The target is a DUF5678 domain-containing protein from Chloroflexota, and the sequence used here may be just one domain of it.

Target sequence: MVMQLAVNELTVAQLEHVAREKNTTPQRLAEQAIREFLRSEARRTMQREMNTFFQLHARLLEDYSGQYVAIHQGKLVDHDSDQLALYQRVDRRYRNTPVLIKQVLANPEEEYTFRSPTLEGAS

The binding site combines an arginine-rich helical stretch (R35, R39, R43), a second helical patch around Y87, a strand containing I101, and a loop that includes E111 to F114. The binder is a nanobody, and both chains are numbered sequentially rather than by an antibody scheme.

Starting nanobody: QVKLEESGGGLVQAGGSLRLSCAASGSTFSIFIMGWFRQAPGKEREFVADIVLRADITYYADSVKGRFTIYRDNYKNTVYLQMNSLKPEDTAVYYCNALLSPGSPGYWGQGTQVTVSS

The two are predicted to dock like this:
């Protein structure tokens, strides 16, 4: 279902102006901006769940090393060695609710480890 | 600069499955969100799914929820879209999207065709 939002004339004019400068449409610009805001809010509100993961990490490593865990409202709510299976269960059970999913690795902050490339064109 | 390369598209019968991959290269350290959009002929591009990296928080369009699953590889800058129970209305070009920070224009792949035959 597509929701339609009423936006005042000044905001519409600003969207149209910026969209022209960025060679895009006002709708695409607004959708991206709203998506970015909502994702940023979800990441910010997940701070508690990340802290829970860090606090539980030693125990999680003992019981679920290498597995994926789901944390919601300060508690471990599910786990699985099959990443896809866990994502699918969490998606069914926690509709429209952010749930933290992390793999239990020796380094609790281990993620992408790539460094940013050196800036090209330094000639 | 970030470059995105999609793969995994193709022709599949209704009810079948496909897995799309999007590999990111370049200045990937700060990628914030990766996800998928699709565009069918004569329609506007629509959101399919995305994942907020580091916390792996996922979001889905209602039309694909329960059938599609987005997830990432811990050791690669790669995001997957597992598409199950495919329907003819899922036929579209699927585009990978990456956002590095709020307010940035984002990066897009060239798209991969998914065709679901009845």
């Amino acid at each position: 279902m597509v929701m339609q939002l009423a936006v005042n004339e000044l905001t519409v004019a600003q969207l149209e102006h910026v969209a022209r400068e960025k060679n895009t449409t006002p709708q695409r610009l607004a959708e991206q901006a709203i998506r970015e805001f909502l994702r940023s809010e979800a990441r910010r509100t997940m701070q508690r769940e990340m802290n829970t993961f860090f606090q539980l990490h030693a125990r999680l490593l003992e019981d679920y090393s290498g597995q994926y865990v789901a944390i919601h409202q300060g508690k471990l709510v599910d786990h699985d060695s099959d990443q896809l299976a866990l994502y699918q269960r969490v998606d069914r059970r926690y509709r429209n609710t952010p749930v933290l999913i992390k793999q239990v690795l020796a380094n609790p902050e281990e993620e992408y480890t790539f460094r940013s490339p050196t800036l090209e064109g330094a000639s | 600069q970030v470059k995105l390369e999609e793969s995994g598209g193709g022709l599949v019968q209704a009810g079948g499955s496909l897995r799309l991959s999007c590999a990111a290269s370049g200045s990937t350290f700060s990628i914030f969100i990766m996800g998928w959009f699709r565009q069918a002929p004569g329609k506007e591009r629509e959101f399919v799914a995305d994942i907020v990296l580091r916390a792996d928080i996922t979001y889905y369009a209602d039309s694909v929820k329960g059938r599609f699953t987005i997830y990432r590889d811990n050791y690669k800058n790669t995001v997957y879209l597992q598409m199950n129970s495919l329907k003819p209305e899922d036929t579209a070009v699927y585009y990978c999207n990456a956002l590095l920070s709020p307010g940035s224009p984002g990066y897009w792949g060239q798209g991969t065709q998914v065709t679901v035959s009845s």

All structures and outcomes here are computed rather than measured, so read every effect on binding as a prediction. Each design is compared with the parent sequence, meaning the best one so far. Changes are always in the binder.

What happens with D to E at position 50 and D to W at position 56, both in CDR2?

Prediction: The design ranks worse. In the parent, D50 forms salt bridges with target R35 and R39, while D56 hydrogen-bonds to target Y87 and rests against I101. The variant has no reliable pose. A longer acid could misalign the salt bridges, or tryptophan could crowd the strand, but the effects cannot be separated.

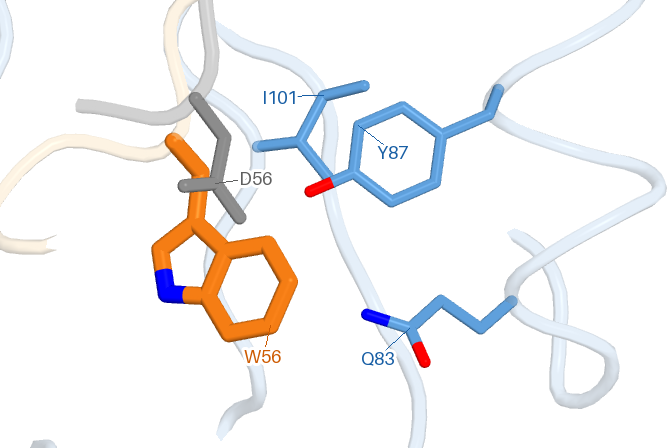
D to W at position 56 near target Q83, Y87 and I101, with the old side chain gray, the new one orange and target residues blue. The close-ups each come from a single predicted structure, whose polar contacts are dashed; the text counts only contacts that most of the models share.

How does L to I at position 53, in CDR2, compare?

Prediction: It ranks about the same, so the parent stays. Leucine's backbone hydrogen bond to target R43 gives way to isoleucine packing against F114, and binder R54 shifts from target E111 to Y112. The exchange appears even.

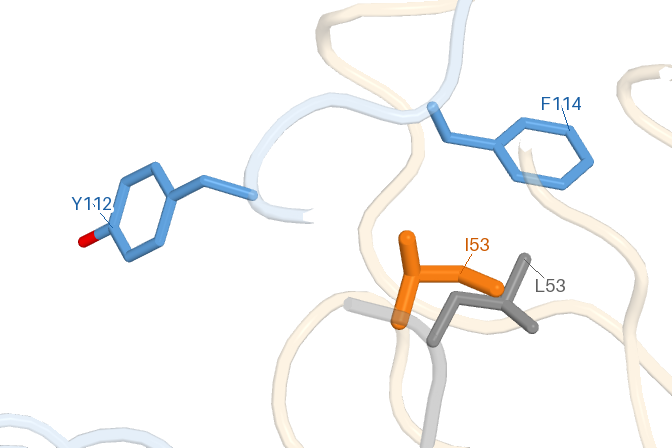
L to I at position 53, beside target Y112 and F114.

What about I to W at position 51, also in CDR2?

Prediction: This one ranks worse. I51 lies against target Y87, whereas the tryptophan variant cannot be placed with confidence. Both residues are hydrophobic, so the size or shape of the indole is the likelier problem.

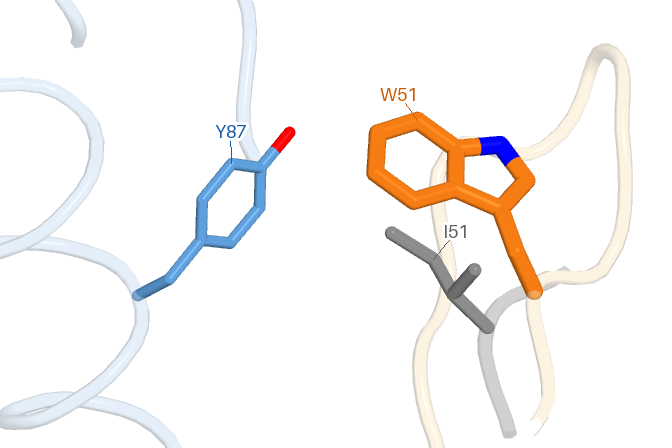
I to W at position 51, next to target Y87.

What follows from R to G at position 54, in CDR2?

Prediction: The design ranks better and becomes the parent sequence. Arginine lay against target E111, while glycine only grazes M50 and Y112. Elsewhere, binder E44 gains a salt bridge with target R28, and binder F47 loses contact with R35. Removing the side chain may let the loop settle more comfortably, even at the cost of a positive charge near an acid.

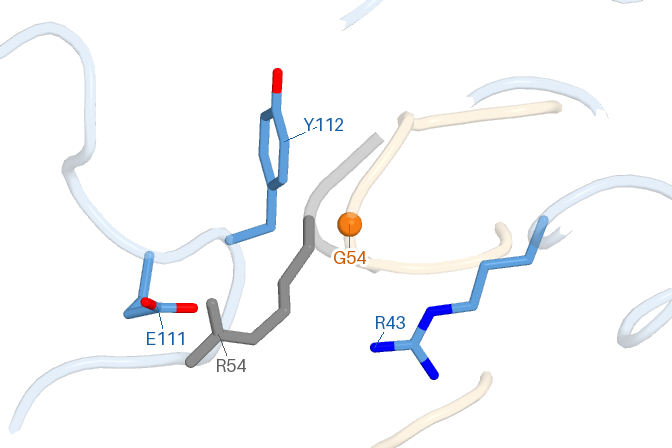
R to G at position 54, with target R43, E111 and Y112.

How does the new parent take F to L at position 32, in CDR1, together with V to I at position 52, in CDR2?

Prediction: The pair ranks far worse. F32 covers target R39, S40 and R43, and V52 also touches R39 and R43. With both replaced, no dependable pose emerges. These mild-looking changes may disrupt a shared packing surface, though neither can be blamed individually.

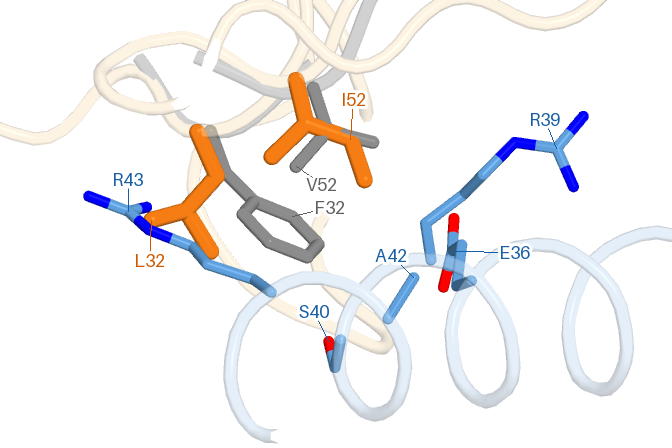
F to L at position 32 and V to I at position 52, near target R39, S40 and R43.

What does F to L at position 29, in CDR1, do?

Prediction: The ranking hardly moves, and the change is dropped. Phenylalanine only brushes target T113 and F114, and leucine does likewise, also skimming S116. There seems to be little packing to lose.

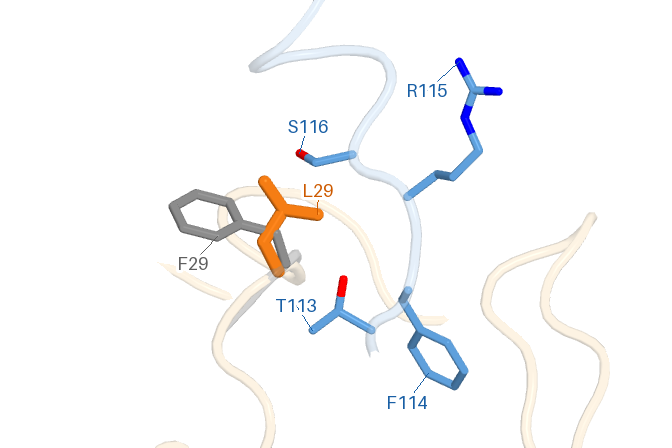
F to L at position 29, alongside target T113 to S116.

Next, what about Y to E at position 59, in CDR2?

Prediction: It ranks far worse. Y59 lies against target R39, and the glutamate variant has no trustworthy pose. An acid might seem a natural partner for arginine, but it probably cannot replace the broad surface of an aromatic ring.

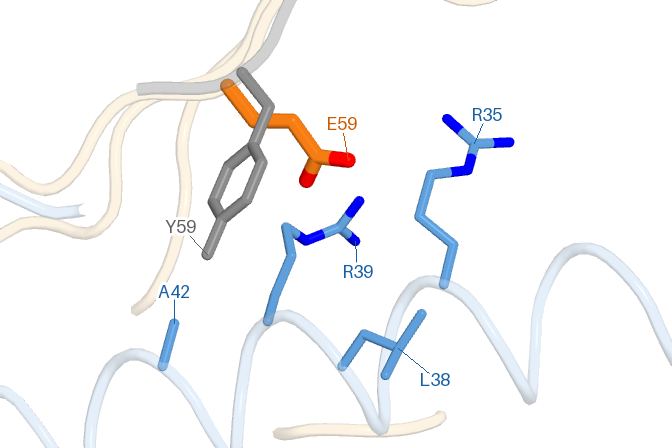
Y to E at position 59, near target R35, L38, R39 and A42.

Where does D to I at position 56 land?

Prediction: The design ranks worse. Aspartate's hydrogen bond to target Y87 becomes a nonpolar contact with the same residue, and binder Y71 loses its packing against Q83. A branched hydrophobic side chain appears to fit this spot poorly.

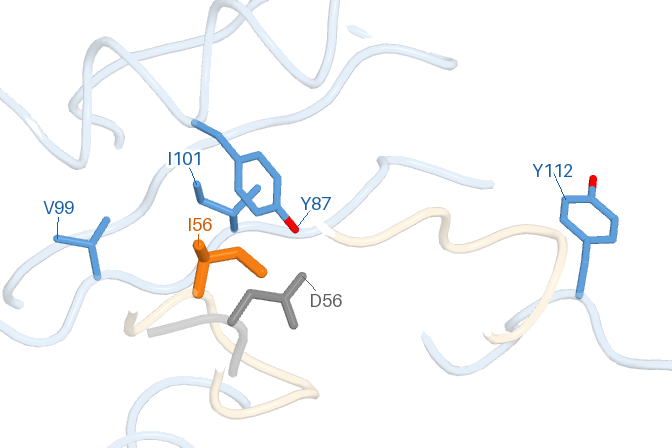
D to I at position 56, among target Y87, V99, I101 and Y112.

What is the effect of I to D at position 57, in CDR2?

Prediction: This design ranks far worse. I57 nestles against target A42, M46 and P98, and with aspartate the pose becomes uncertain. This nonpolar patch would offer a charged group little compensation for shedding its water.

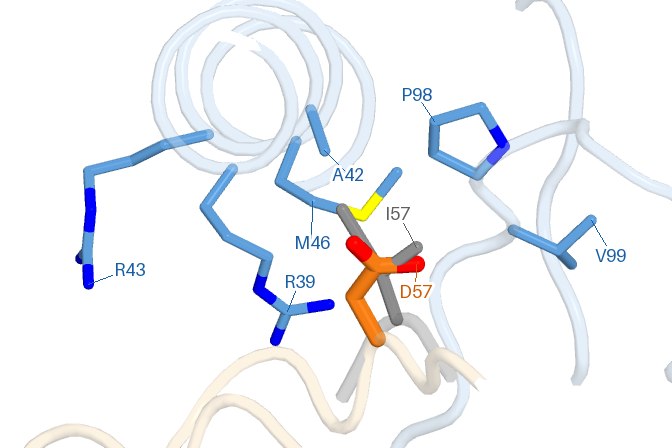
I to D at position 57, with target A42, M46, P98 and their neighbors.

How does G to K at position 54 fare?

Prediction: Lysine ranks far worse. Glycine makes only glancing contact with target M50 and Y112, yet replacing it leaves no convincing pose. Nearby target E111 might welcome the charge, but the loop may lack room for the side chain.

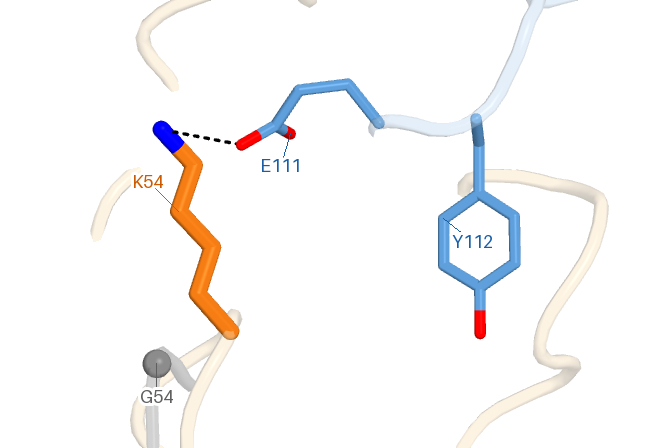
G to K at position 54, beside target E111 and Y112.

And G to F at position 54?

Prediction: Phenylalanine also ranks far worse. The light contacts with target M50 and Y112 give way to an unresolved binding mode. Since this residue is neutral, positive charge alone is unlikely to explain the position's sensitivity.

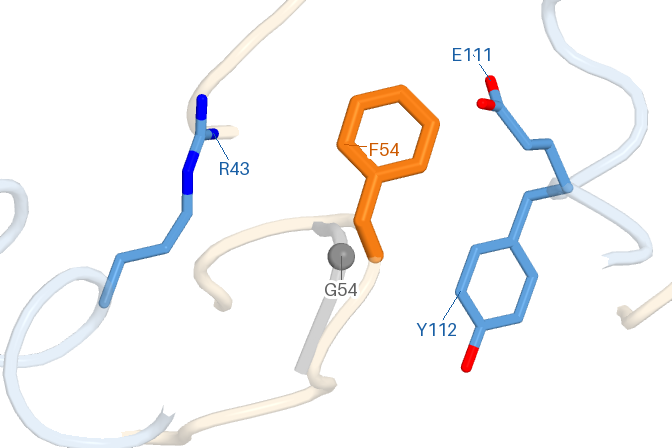
G to F at position 54, near target R43, E111 and Y112.

What comes of F to N at position 32?

Prediction: The design ranks about level with the parent, which stays. The ring's packing against target R39, S40 and R43 is replaced by a backbone hydrogen bond to R43, and binder A55 loses contact with M46. The ring thus seems dispensable. That casts suspicion on position 52 in the earlier pair, although leucine at 32 is never tested alone.

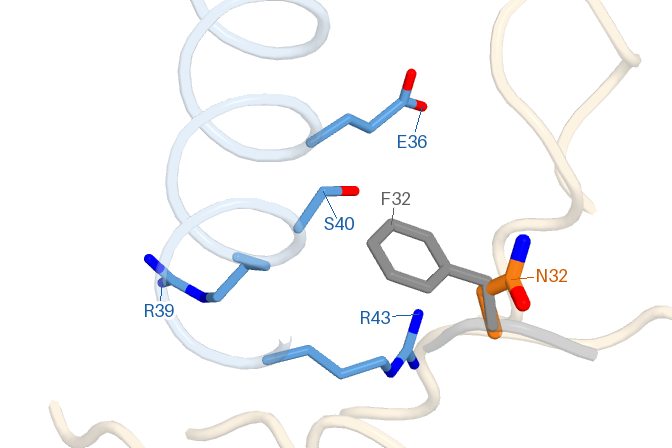
F to N at position 32, facing target E36, R39, S40 and R43.

What if T to I at position 28, in CDR1, accompanies G to K at position 54?

Prediction: Together they rank worse. In the parent, T28 skims target T113, F114 and R115, and G54 skims M50 and Y112. The variant cannot be placed reliably. Lysine is unfavorable alone and so is the likely cause, but the contacts do not explain why the drop is smaller here.

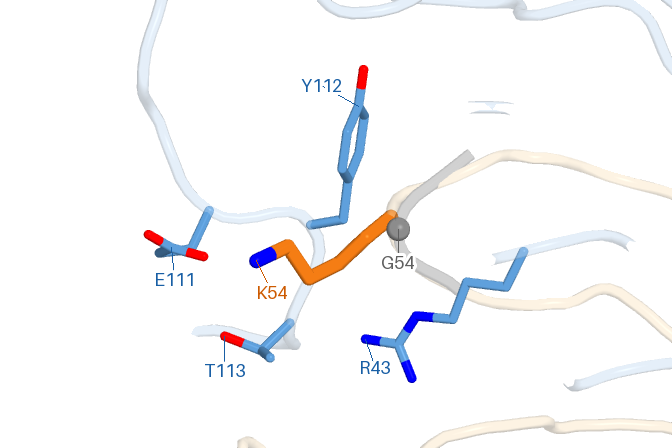
G to K at position 54, laid onto the parent's pose near target R43, E111, Y112 and T113.

How about T to A at position 28 with L to N at position 53?

Prediction: The ranking is essentially unchanged, and neither change is kept. Position 28 moves its faint contacts from target T113, F114 and R115 to S116 and L119. Position 53 trades packing against F114 for a backbone hydrogen bond to R43, and binder F47 regains contact with R35. Gains and losses may cancel.

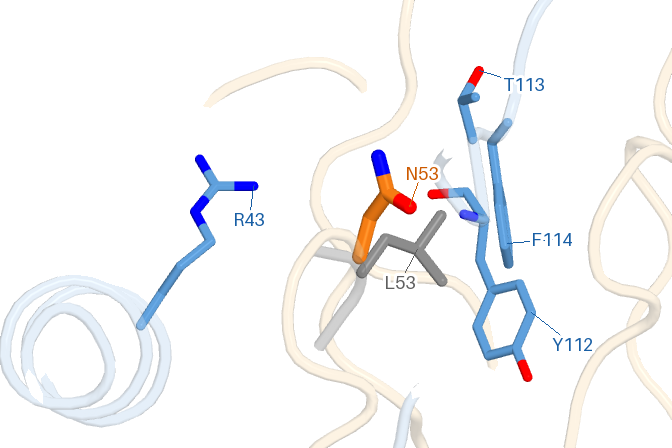
L to N at position 53, with target R43, Y112, T113 and F114.

What results from T to V at position 28 plus Y to R at position 59?

Prediction: This pair ranks far worse, with no credible pose. T28 had only slight contacts, whereas Y59 lay against target R39. Arginine there could repel R39, and the loss with glutamate also suggests that the ring matters. A contribution from valine cannot be excluded.

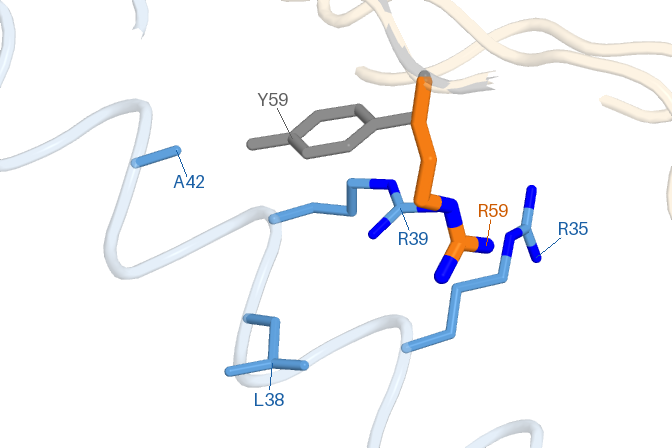
Y to R at position 59, laid onto the parent's pose near target R35, L38, R39 and A42.

Where does G to M at position 54 rank?

Prediction: It ranks far worse. Where glycine sat lightly against target M50 and Y112, methionine yields no settled pose. Arginine, lysine, phenylalanine and methionine all trail glycine, suggesting a need for space or backbone freedom. The contacts do not show why the original arginine still allows a pose.

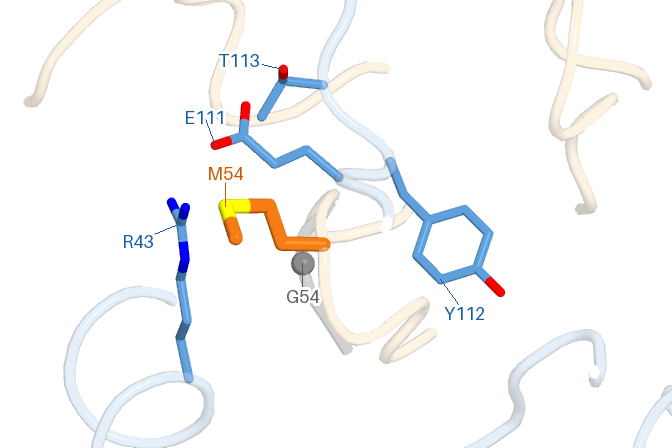
G to M at position 54, near target R43, E111, Y112 and T113.

What happens when L to I at position 53 joins A to E at position 55, both in CDR2?

Prediction: The design ranks better, and both changes enter the parent sequence. Alanine touched target M46. Glutamate lies along R43, M46 and M50, forms a salt bridge with R43 and hydrogen-bonds to Y112. I53 keeps the F114 contact, adding T113 and a backbone hydrogen bond to R43.

There are costs: binder E44 loses its salt bridge to target R28, which binder R45 now approaches, while V52 leaves R43 and D56 loses its bond to Y87. Glutamate plausibly drives the gain, since isoleucine alone made little difference, but that comparison used an earlier parent.

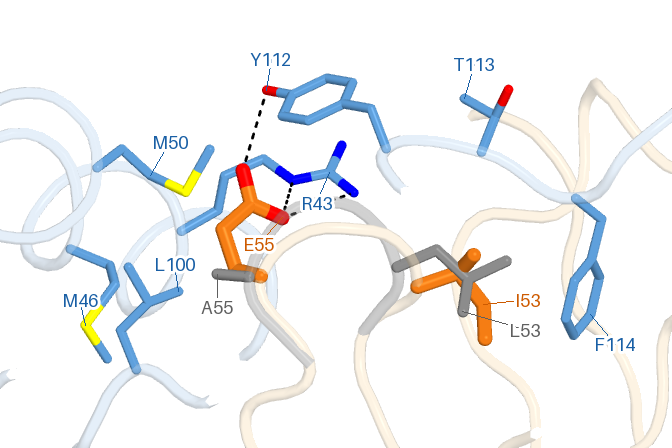
A to E at position 55 and L to I at position 53, with target R43, M46, M50, Y112 and F114.

What does D to G at position 56 do in this parent?

Prediction: It ranks far better and is carried forward. Aspartate sat near target E111, a like charge, whereas glycine hydrogen-bonds to Y87 through its backbone. Binder E55 gains a backbone-to-backbone hydrogen bond with target I101 while giving up its M46 contact and Y112 bond, and I57 gains contact with P98. Isoleucine also removed the charge and ranked worse, albeit in an earlier parent, so small size and flexibility probably matter alongside any relief of repulsion.

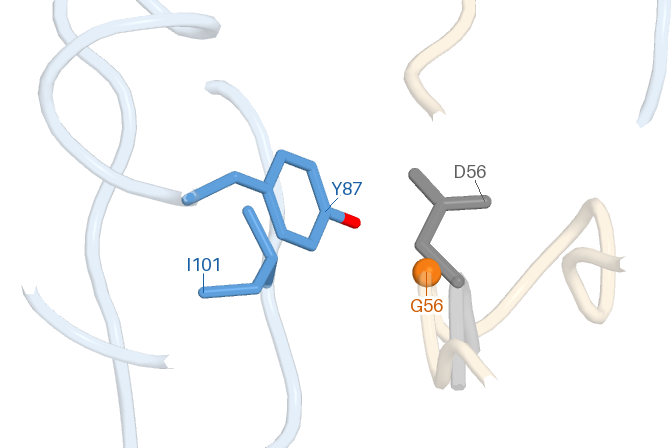
D to G at position 56, beside target Y87 and I101.

This is the best design overall, ranking far better than the start with a confidently predicted interface. It carries L to I at position 53, R to G at position 54, A to E at position 55 and D to G at position 56.

Final nanobody: QVKLEESGGGLVQAGGSLRLSCAASGSTFSIFIMGWFRQAPGKEREFVADIVIGEGITYYADSVKGRFTIYRDNYKNTVYLQMNSLKPEDTAVYYCNALLSPGSPGYWGQGTQVTVSS

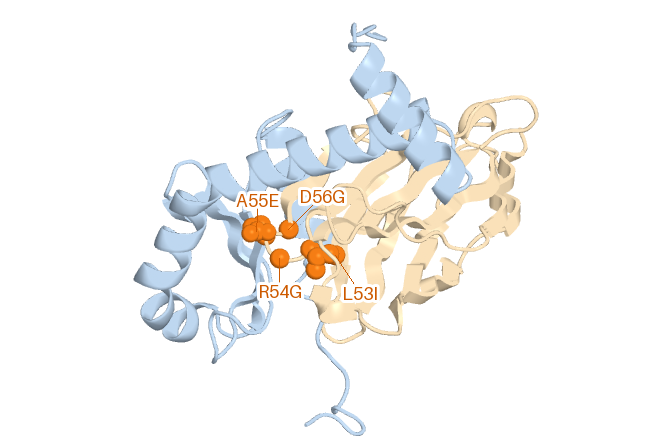
The whole final complex, with the target pale blue, the binder pale orange and side chains that differ from the start as orange spheres.

Against this target, the predictions favor a CDR2 loop with an acid at 55, reaching target R43, flanked by glycines at 54 and 56. In the final model, this stretch of backbone hydrogen-bonds to target Y112, I101 and Y87. The predictions also favor keeping hydrophobic I57 against target A42, M46 and P98, and aromatic Y59 against R39. Binder positions 29, 32 and 53 accept some substitutions.

Binder D50, paired with target R35 and R39, and neighboring V52 seem worth keeping, though neither is tested alone. Further modeled support, never directly probed, comes from framework Y60, T69, Y71 and R72 around target Q83 to D91 and E111, and from CDR3 against Q32, R35 and E36. The predictions argue against large side chains at 54, isoleucine at 56, tryptophan at 51, and an acid at 57 or 59, even where a target arginine lies close by.